Designing a minibinder against a carboxymuconolactone decarboxylase-like domain-containing protein

Target sequence: MTSVNLGEQHPSVYQNLMMLDAGVKAALETAGVDPLLVELVKIRVSQLNGCAFCLRLHTRAALAKGESADRLAVVAAWWESQYFSDKERAALALAEQVTALAVPDRRAWDDGSLTDVQVSAIGWLATVMNAWNRVAITSHYPVAP

Starting binder sequence: GPTIEELKKQAEELLEELREALEERASSDEIYEQYDEIDDLNLVFAEVISDFDEEQVEEFSKIMYKVTQKLFEVIDELF

In silico complex, binder last:
């Protein structure tokens, strides 16, 4: 089966997504969101979407930044673990809501652990990460040993 | 503001730095610093993109796509 690579066909569109990504990174830094938490959100979104390329990429990035293998092993079930702070749990819950777009009765992330600017920056992060997952999956990015 | 030629030169320098980093098996710290430089260049371009025509934007975008693909290759090979 022949695959089409979205970035190869439309480099300018890909570049626009890169520029948005860079803007979101700047917003996260200004909002004081921990770079390790940024990687956890990217990993969780990638788990939910089944993006192997993004999972490996961001797992490697998290480990390079000092994340522990134990925390990464359980982030897929973060609500069942004491490894994650109130802020981390709020961010992960928000990322799941952005990704699933379910109609919730109550917003688990809305417990005051995040400031409004942090909520907005993390919401954008999850949104952009969802876009990257779709680009990688649709383009059939290889994930070889 | 920067000219498109200055931005293209910066992008091509990043590409060469990534090639060298791969050959020299640079540390993860060096690779993630290069990642930050790519993000910075993207922010600069976003601020000035309206100064350039479609051909200039397309040309720069092709170079930056190569830079980004090289970065991911380097991460995959060294980590």

All structures and effects on binding described here come from computer modelling, and none has been measured.

Problem: The starting binder is the first template, the design to beat. Its Tyr65 hydrogen-bonds to target Asn5 and lies against Gly7, Glu8 and Tyr14, while its Phe79 rests on target Arg60. What do the mutations Tyr65Phe and Phe79Leu do together?

Solution: They are predicted to diminish binding and are dropped. Phe65 keeps the packing but lacks the hydroxyl for the hydrogen bond, and Leu79 hardly reaches target Arg60. Binder Gln69 also loses its hydrogen bond to target Tyr14. Any of these losses could contribute.

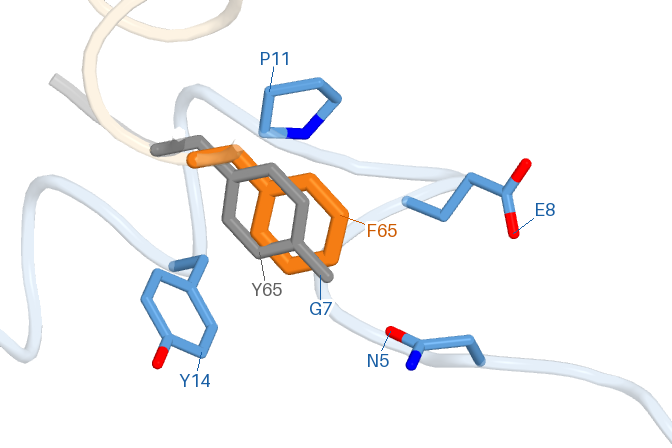
Tyr65Phe near target Asn5, Glu8 and Tyr14, with the old side chain gray, the new one orange and target residues blue. Throughout, dashed lines are the polar contacts of just the one model drawn; the text follows the consensus of the predictions, so the two can differ.

Problem: Binder Ile49, in helix 2, grazes target Met19. In helix 3, Glu58 hydrogen-bonds to target Ser12 and Tyr65 to target Asn5. How does a step combining Ile49Tyr, Glu58Trp and Tyr65Gln fare?

Solution: It scores far below the template. Tyr49 meets target Met19 and Trp58 meets target Pro11, but both hydrogen bonds vanish, and Gln65 does not keep the packing against target Glu8. The added rings apparently cannot make up for these losses.

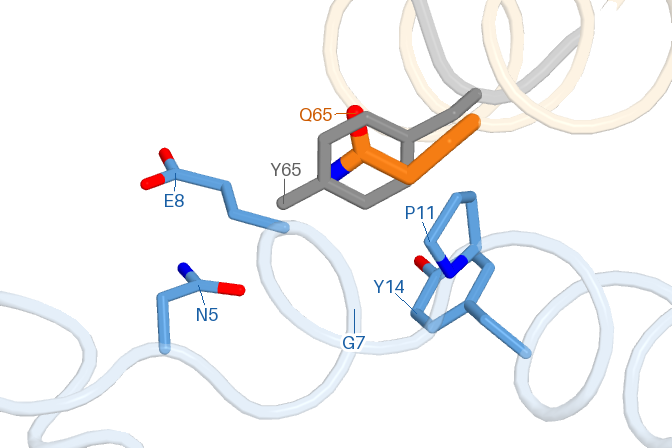
Tyr65Gln beside target Asn5, Gly7, Glu8 and Tyr14.

Problem: Binder Leu43 touches target Ala22, Tyr65 covers target Gly7, Glu8 and Tyr14, and Asp76 forms salt bridges with target Arg56 and Arg60. What follows from Leu43Tyr, Tyr65Val and Asp76Trp?

Solution: Predicted affinity is much lower. Tyr43 shifts to target Ala26, and Val65 reaches only target Pro11 and Tyr14. Trp76 lies against target Phe53, Arg56 and Val143 and makes hydrogen bonds involving backbone atoms, but it has no charge to pair with the arginines. The lost salt bridges are one plausible cost.

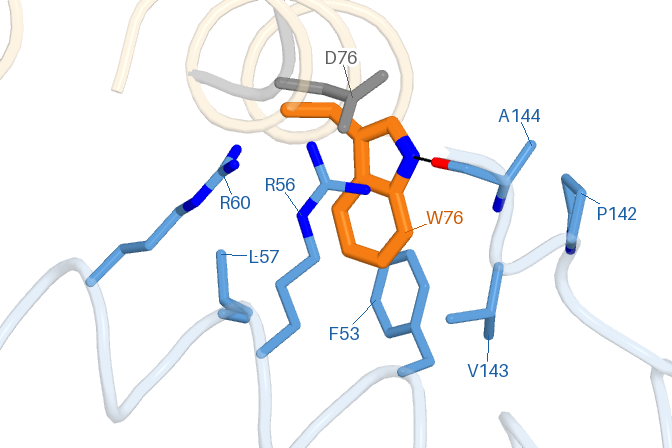
Asp76Trp among target Phe53, Arg56, Arg60 and Val143.

Problem: Binder Tyr32 sits on target Ala61 and Ala64, Ile49 just reaches target Met19, and Lys62 leans on target Pro11. What happens with Tyr32Lys, Ile49Leu and Lys62Glu?

Solution: The step is predicted to diminish binding sharply. No reliable bound arrangement emerges, so contacts cannot explain the result or single out a mutation.

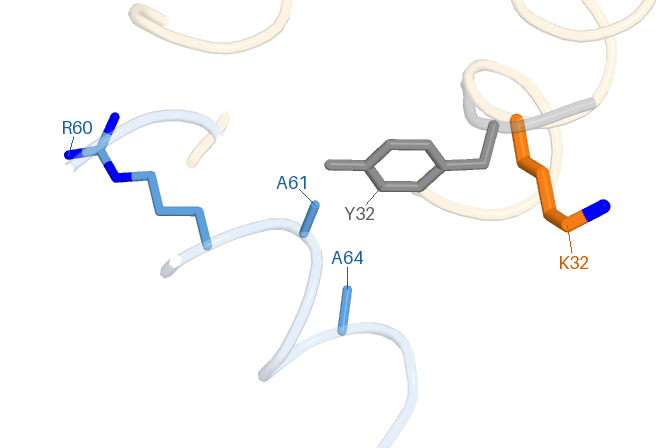
Tyr32Lys with target Arg60, Ala61 and Ala64.

Problem: Binder Asp36 forms a salt bridge with target Lys25, while Glu58 and Gln69 hydrogen-bond to target Ser12 and Tyr14, respectively. What is the effect of Asp36Ile, Glu58Asp and Gln69Tyr?

Solution: This variant scores far below the template, and its placement on the target is uncertain. Isoleucine cannot form the salt bridge, but how much that matters here is unknown.

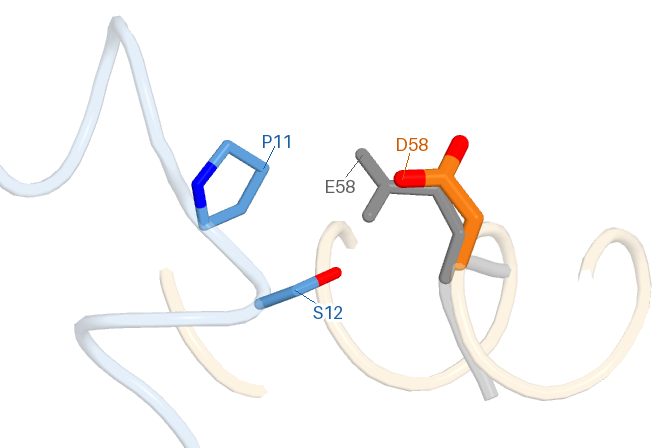
Glu58Asp next to target Pro11 and Ser12.

Problem: Along binder helix 2, Ile31 has no lasting target contact, Leu43 rests on target Ala22, and Ile49 brushes target Met19. How do Ile31Leu, Leu43Ala and Ile49Ser compare with the template?

Solution: Their predicted affinity is far lower. Ala43 scarcely reaches target Ala22, and neither Leu31 nor Ser49 holds a target contact. Binder Asn42, Thr68 and Gln69 also lose contacts, which suggests that the changes loosen the fit beyond the mutated sites.

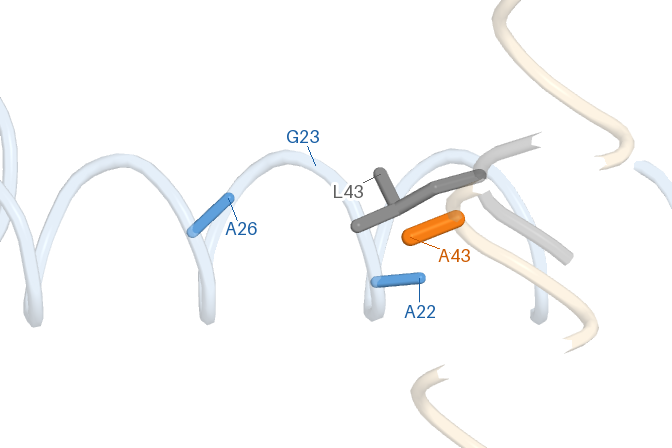
Leu43Ala opposite target Ala22, Gly23 and Ala26.

Problem: In binder helix 3, Tyr65 hydrogen-bonds to target Asn5, Thr68 touches target Tyr14 and Met18, and Asp76 pairs with target Arg56 and Arg60. What comes of Tyr65Phe, Thr68Asn and Asp76Glu?

Solution: The combination is predicted to boost binding and becomes the template. Phe65 and Asn68 preserve the packing at their positions, and Asn68 adds a hydrogen bond to target Tyr14. Glu76 keeps the salt bridge to target Arg56 and has a backbone hydrogen bond with Arg60. Since Tyr65Phe also appeared in a losing pair, the new amide or the longer acid may supply the gain, though neither is tested alone.

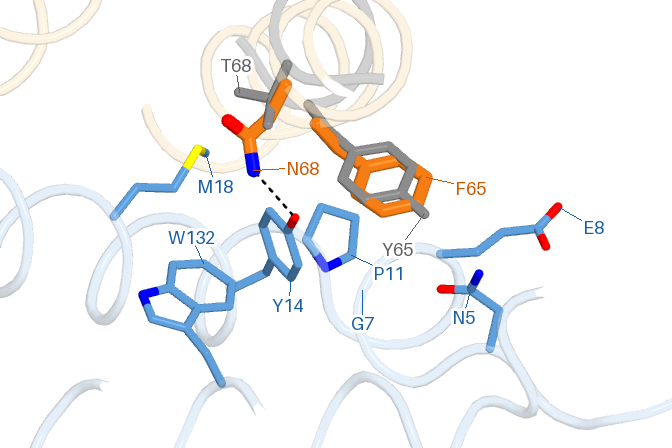
Tyr65Phe and Thr68Asn near target Gly7, Glu8, Tyr14 and Met18.

Problem: In this template, Ala46 touches target Met19, Ser61 sits among target Pro11, Ser12 and Gln15, and Asn68 hydrogen-bonds to target Tyr14. What do Ala46Val, Ser61His and Asn68Lys do?

Solution: Predicted affinity is much lower. Val46 still meets target Met19, but His61 loses target Pro11 and Lys68 loses the hydrogen bond. That missing bond and extra bulk at position 61 are both possible causes.

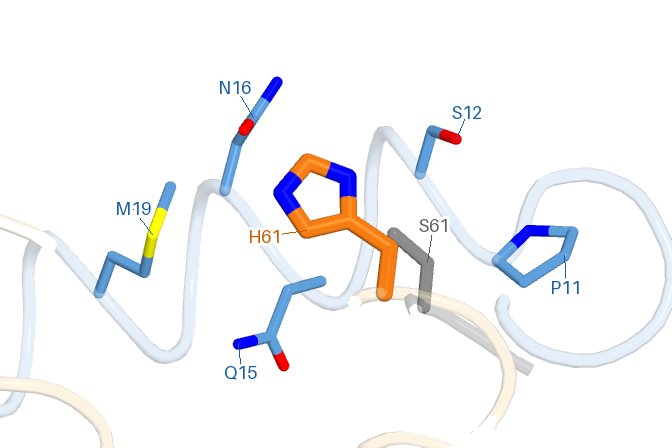
Ser61His beside target Pro11, Ser12 and Gln15.

Problem: Binder Tyr32 now hydrogen-bonds to the backbone of target Ala61 and touches target Lys65. Binder Asn42 hydrogen-bonds to target Gln15 and contacts Met18 and Met19. How do Tyr32Leu and Asn42Ser fare?

Solution: The pair scores about level with the template, which is retained. Leu32 stays against target Lys65, and Ser42 keeps the bond to target Gln15 and the contact with Met19. The hydrogen bond from Tyr32 therefore seems dispensable.

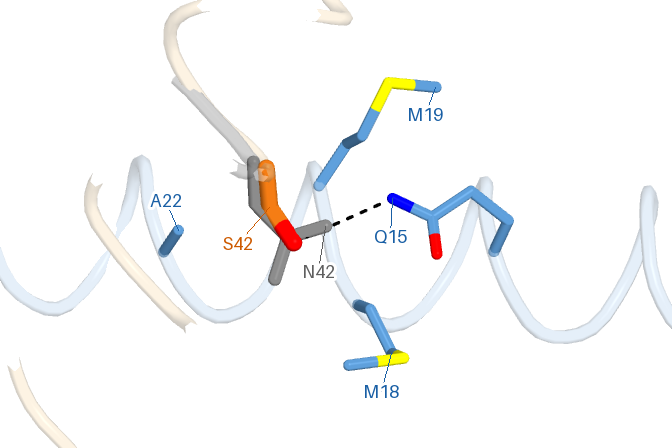
Asn42Ser facing target Gln15, Met18 and Met19.

Problem: Neither Leu22 in binder helix 1 nor Glu47 in helix 2 makes a persistent contact with the target. What is the effect of Leu22Ala with Glu47Ala?

Solution: The step is predicted to diminish binding. Neither alanine engages the target, so direct contacts offer no explanation, although binder Tyr32 shifts its contacts. One possibility is that the binder's own helices support each other less well.

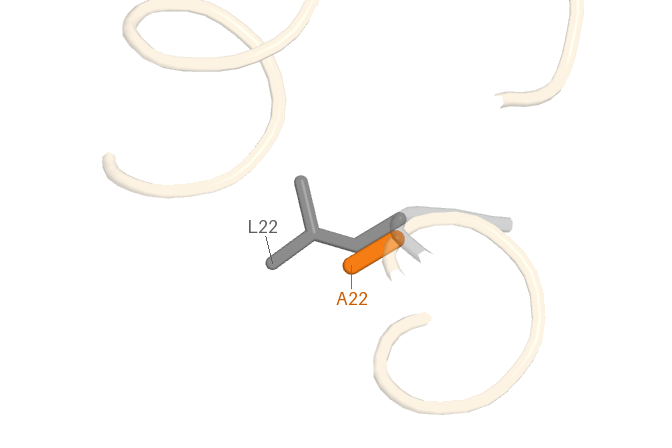
Leu22Ala in the binder, with no target residue near enough to show.

Problem: Binder Tyr32 engages target Ala61 and Lys65, Lys62 touches target Pro11, and Met64 lies on target Gln15. What results from Tyr32His, Lys62Arg and Met64Arg?

Solution: The design scores far below the template. Both arginines keep the earlier partners, and Arg64 also reaches target Met18, but His32 has no stable contact and binder Phe79 loses target Ala64. Weaker packing on that target helix may contribute, as may a charge placed beside methionine.

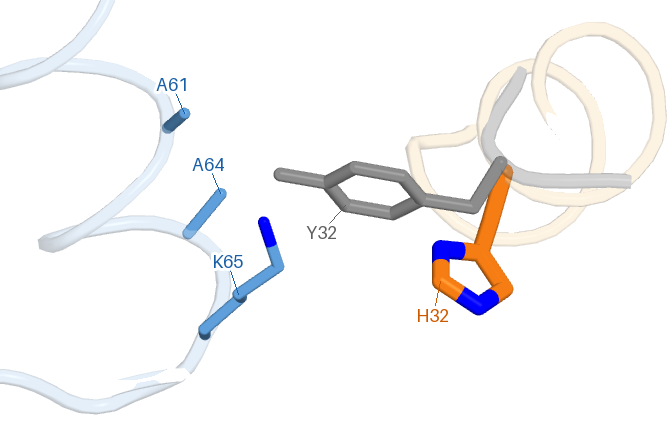
Tyr32His near target Ala61, Ala64 and Lys65.

Problem: Binder Asp39 forms a salt bridge with target Lys25 and also lies near the like-charged target Asp21. Binder Tyr32 bonds to the backbone of target Ala61. What happens with Tyr32Phe and Asp39Ser?

Solution: Predicted affinity is higher, and this design becomes the template. Phe32 lies across target Ala61, Ala64 and Lys65. Ser39 still touches target Lys25, while binder Tyr35 gains a contact with that lysine and a hydrogen bond to target Asp21. Relief of charge repulsion and fuller packing probably outweigh the lost salt bridge, but the two mutations cannot be credited separately.

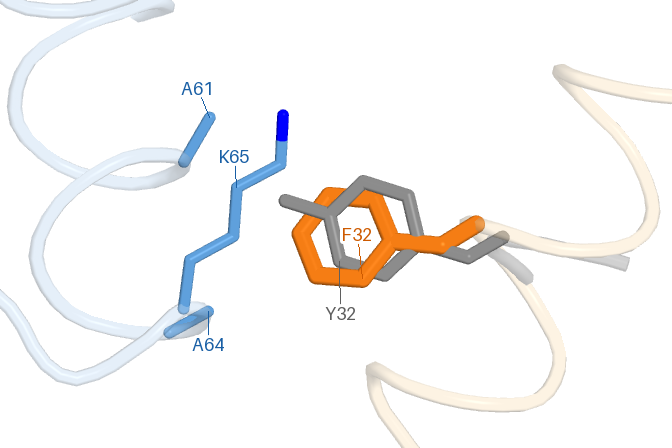
Tyr32Phe near target Ala61, Ala64 and Lys65.

Problem: Binder Leu43 contacts target Ala22, and Phe65 covers target Gly7, Glu8 and Tyr14. What do Leu43Ala and Phe65Leu change?

Solution: Predicted affinity is essentially unchanged, and the template stays. Leu65 keeps the same partners, Ala43 only grazes target Ala22, and binder Gln69 gains a hydrogen bond to target Glu8. Position 65 apparently needs no ring. Leu43Ala is tolerated here, hinting that the earlier loss involved its companions, Ile31Leu or Ile49Ser.

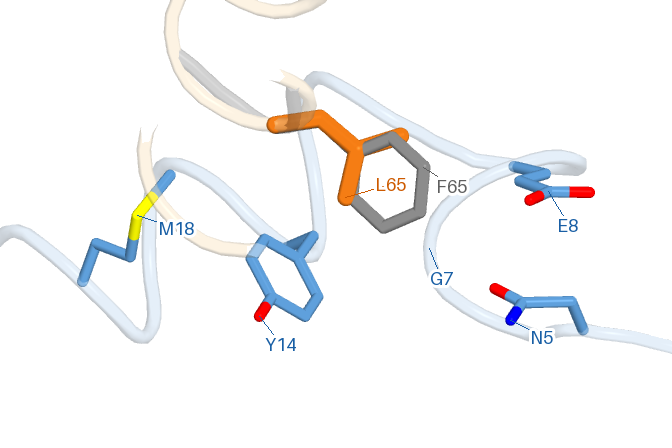
Phe65Leu beside target Gly7, Glu8 and Tyr14.

Problem: Binder Asp36 pairs with target Lys25 close to target Glu29, Phe65 rests on target Gly7, Glu8 and Tyr14, and Phe79 now spans target Arg60, Ala61 and Ala64. How do Asp36Gln, Phe65Pro and Phe79Trp fare?

Solution: They are predicted to diminish binding greatly. Trp79 keeps the same partners, Gln36 trades the salt bridge for a hydrogen bond, and Pro65 retains only target Tyr14. Proline may distort helix 3, which would fit binder Ser61 and Lys62 both losing target Pro11.

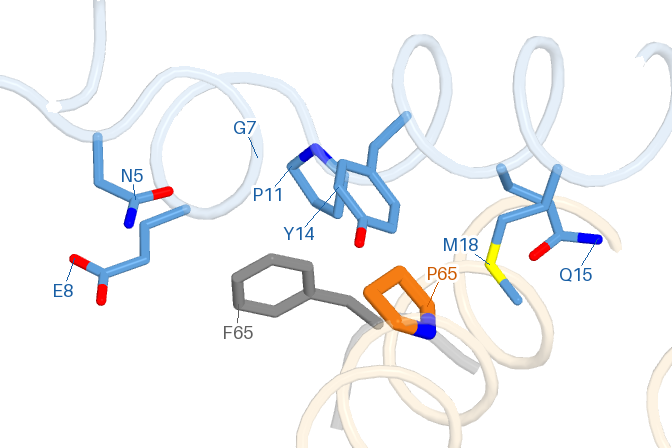
Phe65Pro with target Gly7, Glu8, Pro11 and Tyr14.

Problem: In the current template, Ile49 contacts target Met19, Met64 touches target Gln15 and Met18, and Gln69 hydrogen-bonds to target Tyr141. What follows from Ile49Trp, Met64Tyr and Gln69Leu?

Solution: The variant scores far below the template and yields no trustworthy complex. The large rings might crowd the interface, and leucine's side chain cannot hydrogen-bond, but there are no contacts to check either idea against.

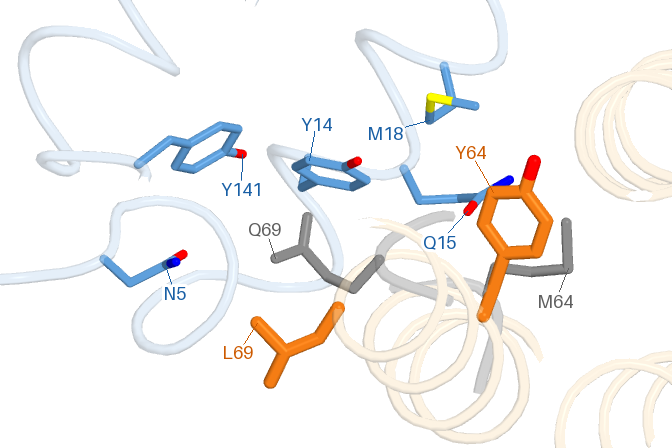
Met64Tyr and Gln69Leu near target Tyr14, Gln15, Met18 and Tyr141.

Problem: Binder Ser39 touches target Lys25, and Phe72 nestles among target Phe53, Leu57 and Tyr141. What is the effect of Ser39Pro with Phe72Trp?

Solution: Predicted affinity is far lower. Pro39 adds a contact with target Ala22 and Trp72 adds one with target Trp132, yet binder Tyr35 lets go of target Asp21 and Lys25. Proline may disturb helix 2, or the larger ring may shift the binder.

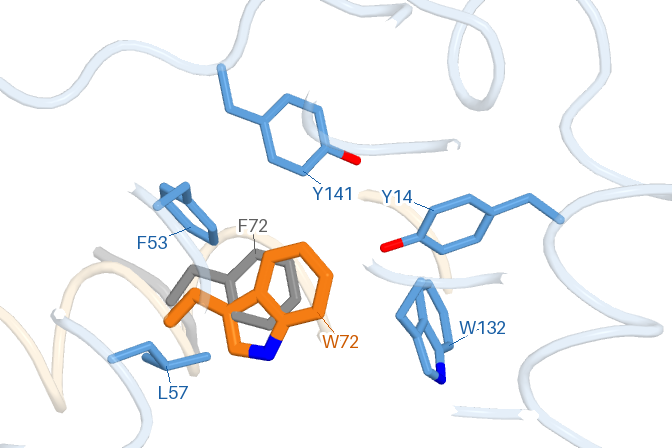
Phe72Trp among target Phe53, Leu57, Trp132 and Tyr141.

Problem: Binder Asp36 bridges to target Lys25, Phe60 leans on target Gln15, and Ser61 meets target Pro11, Ser12 and Gln15. What comes of Asp36Lys, Phe60Ile and Ser61Glu?

Solution: This step is predicted to diminish binding severely, and the binder cannot be placed with confidence. Repulsion from target Lys25 and crowding at binder position 61 are only conjectures.

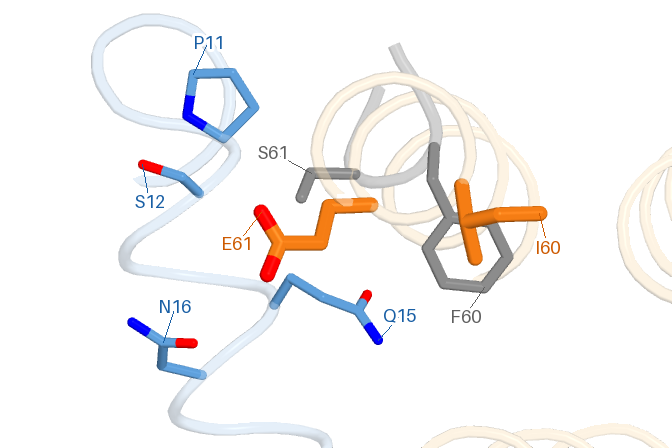
Ser61Glu and Phe60Ile beside target Pro11, Ser12, Gln15 and Asn16.

Problem: Binder Tyr35 hydrogen-bonds to target Asp21 and rests on target Lys25, while Ser61 sits against target Pro11, Ser12 and Gln15. How do Tyr35Arg and Ser61Asp compare with the template?

Solution: They score far below it. Asp61 gains a hydrogen bond to target Ser12, but Arg35 loses the tyrosine's contacts and lies near the like-charged target Lys65. Binder Phe45, Ala46 and Ile49 also lose packing, suggesting that helix 2 is displaced.

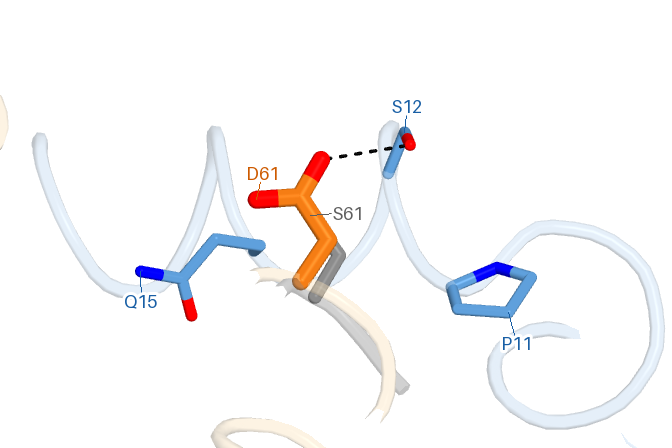
Ser61Asp next to target Pro11, Ser12 and Gln15.

The best design overall carries Tyr32Phe, Asp39Ser, Tyr65Phe, Thr68Asn and Asp76Glu. It scores far above the starting binder, and its interface is predicted with confidence.

Final binder sequence: GPTIEELKKQAEELLEELREALEERASSDEIFEQYDEISDLNLVFAEVISDFDEEQVEEFSKIMFKVNQKLFEVIEELF

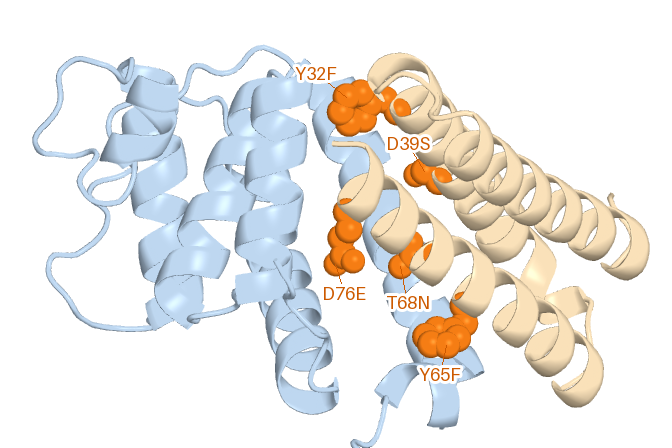
The final complex, with the target pale blue, the binder pale orange and side chains that differ from the start as orange spheres.

The predictions favor a binder that meets this target with helices 2 and 3, although each preference is inferred from mutations made in groups. On helix 2, they favor a hydrophobic residue at 32 against target Ala61, Ala64 and Lys65, tyrosine at 35 for target Asp21, and an acid at 36 for target Lys25. A small neutral residue suits position 39, and a compact hydrogen-bonding one at 42 serves target Gln15. Nonpolar residues at 45, 46 and 49 cover target Met19.

On helix 3, they favor serine at 61, phenylalanine or leucine at 65, and asparagine at 68 to bond with target Tyr14. Binder Phe72 covers the hydrophobic patch at target Phe53 and Leu57, Glu76 pairs with target Arg56, and Phe79, just past the helix, lies over target Arg60.

Designs score lower when they include proline at binder position 39 or 65, a larger residue at 61, loss of the acid at 36 or 76, or a positive charge at 32, 35, 64 or 68. Every design with an added tryptophan also falls short, even where it makes new contacts, so the predictions favor matched size and charge over extra bulk.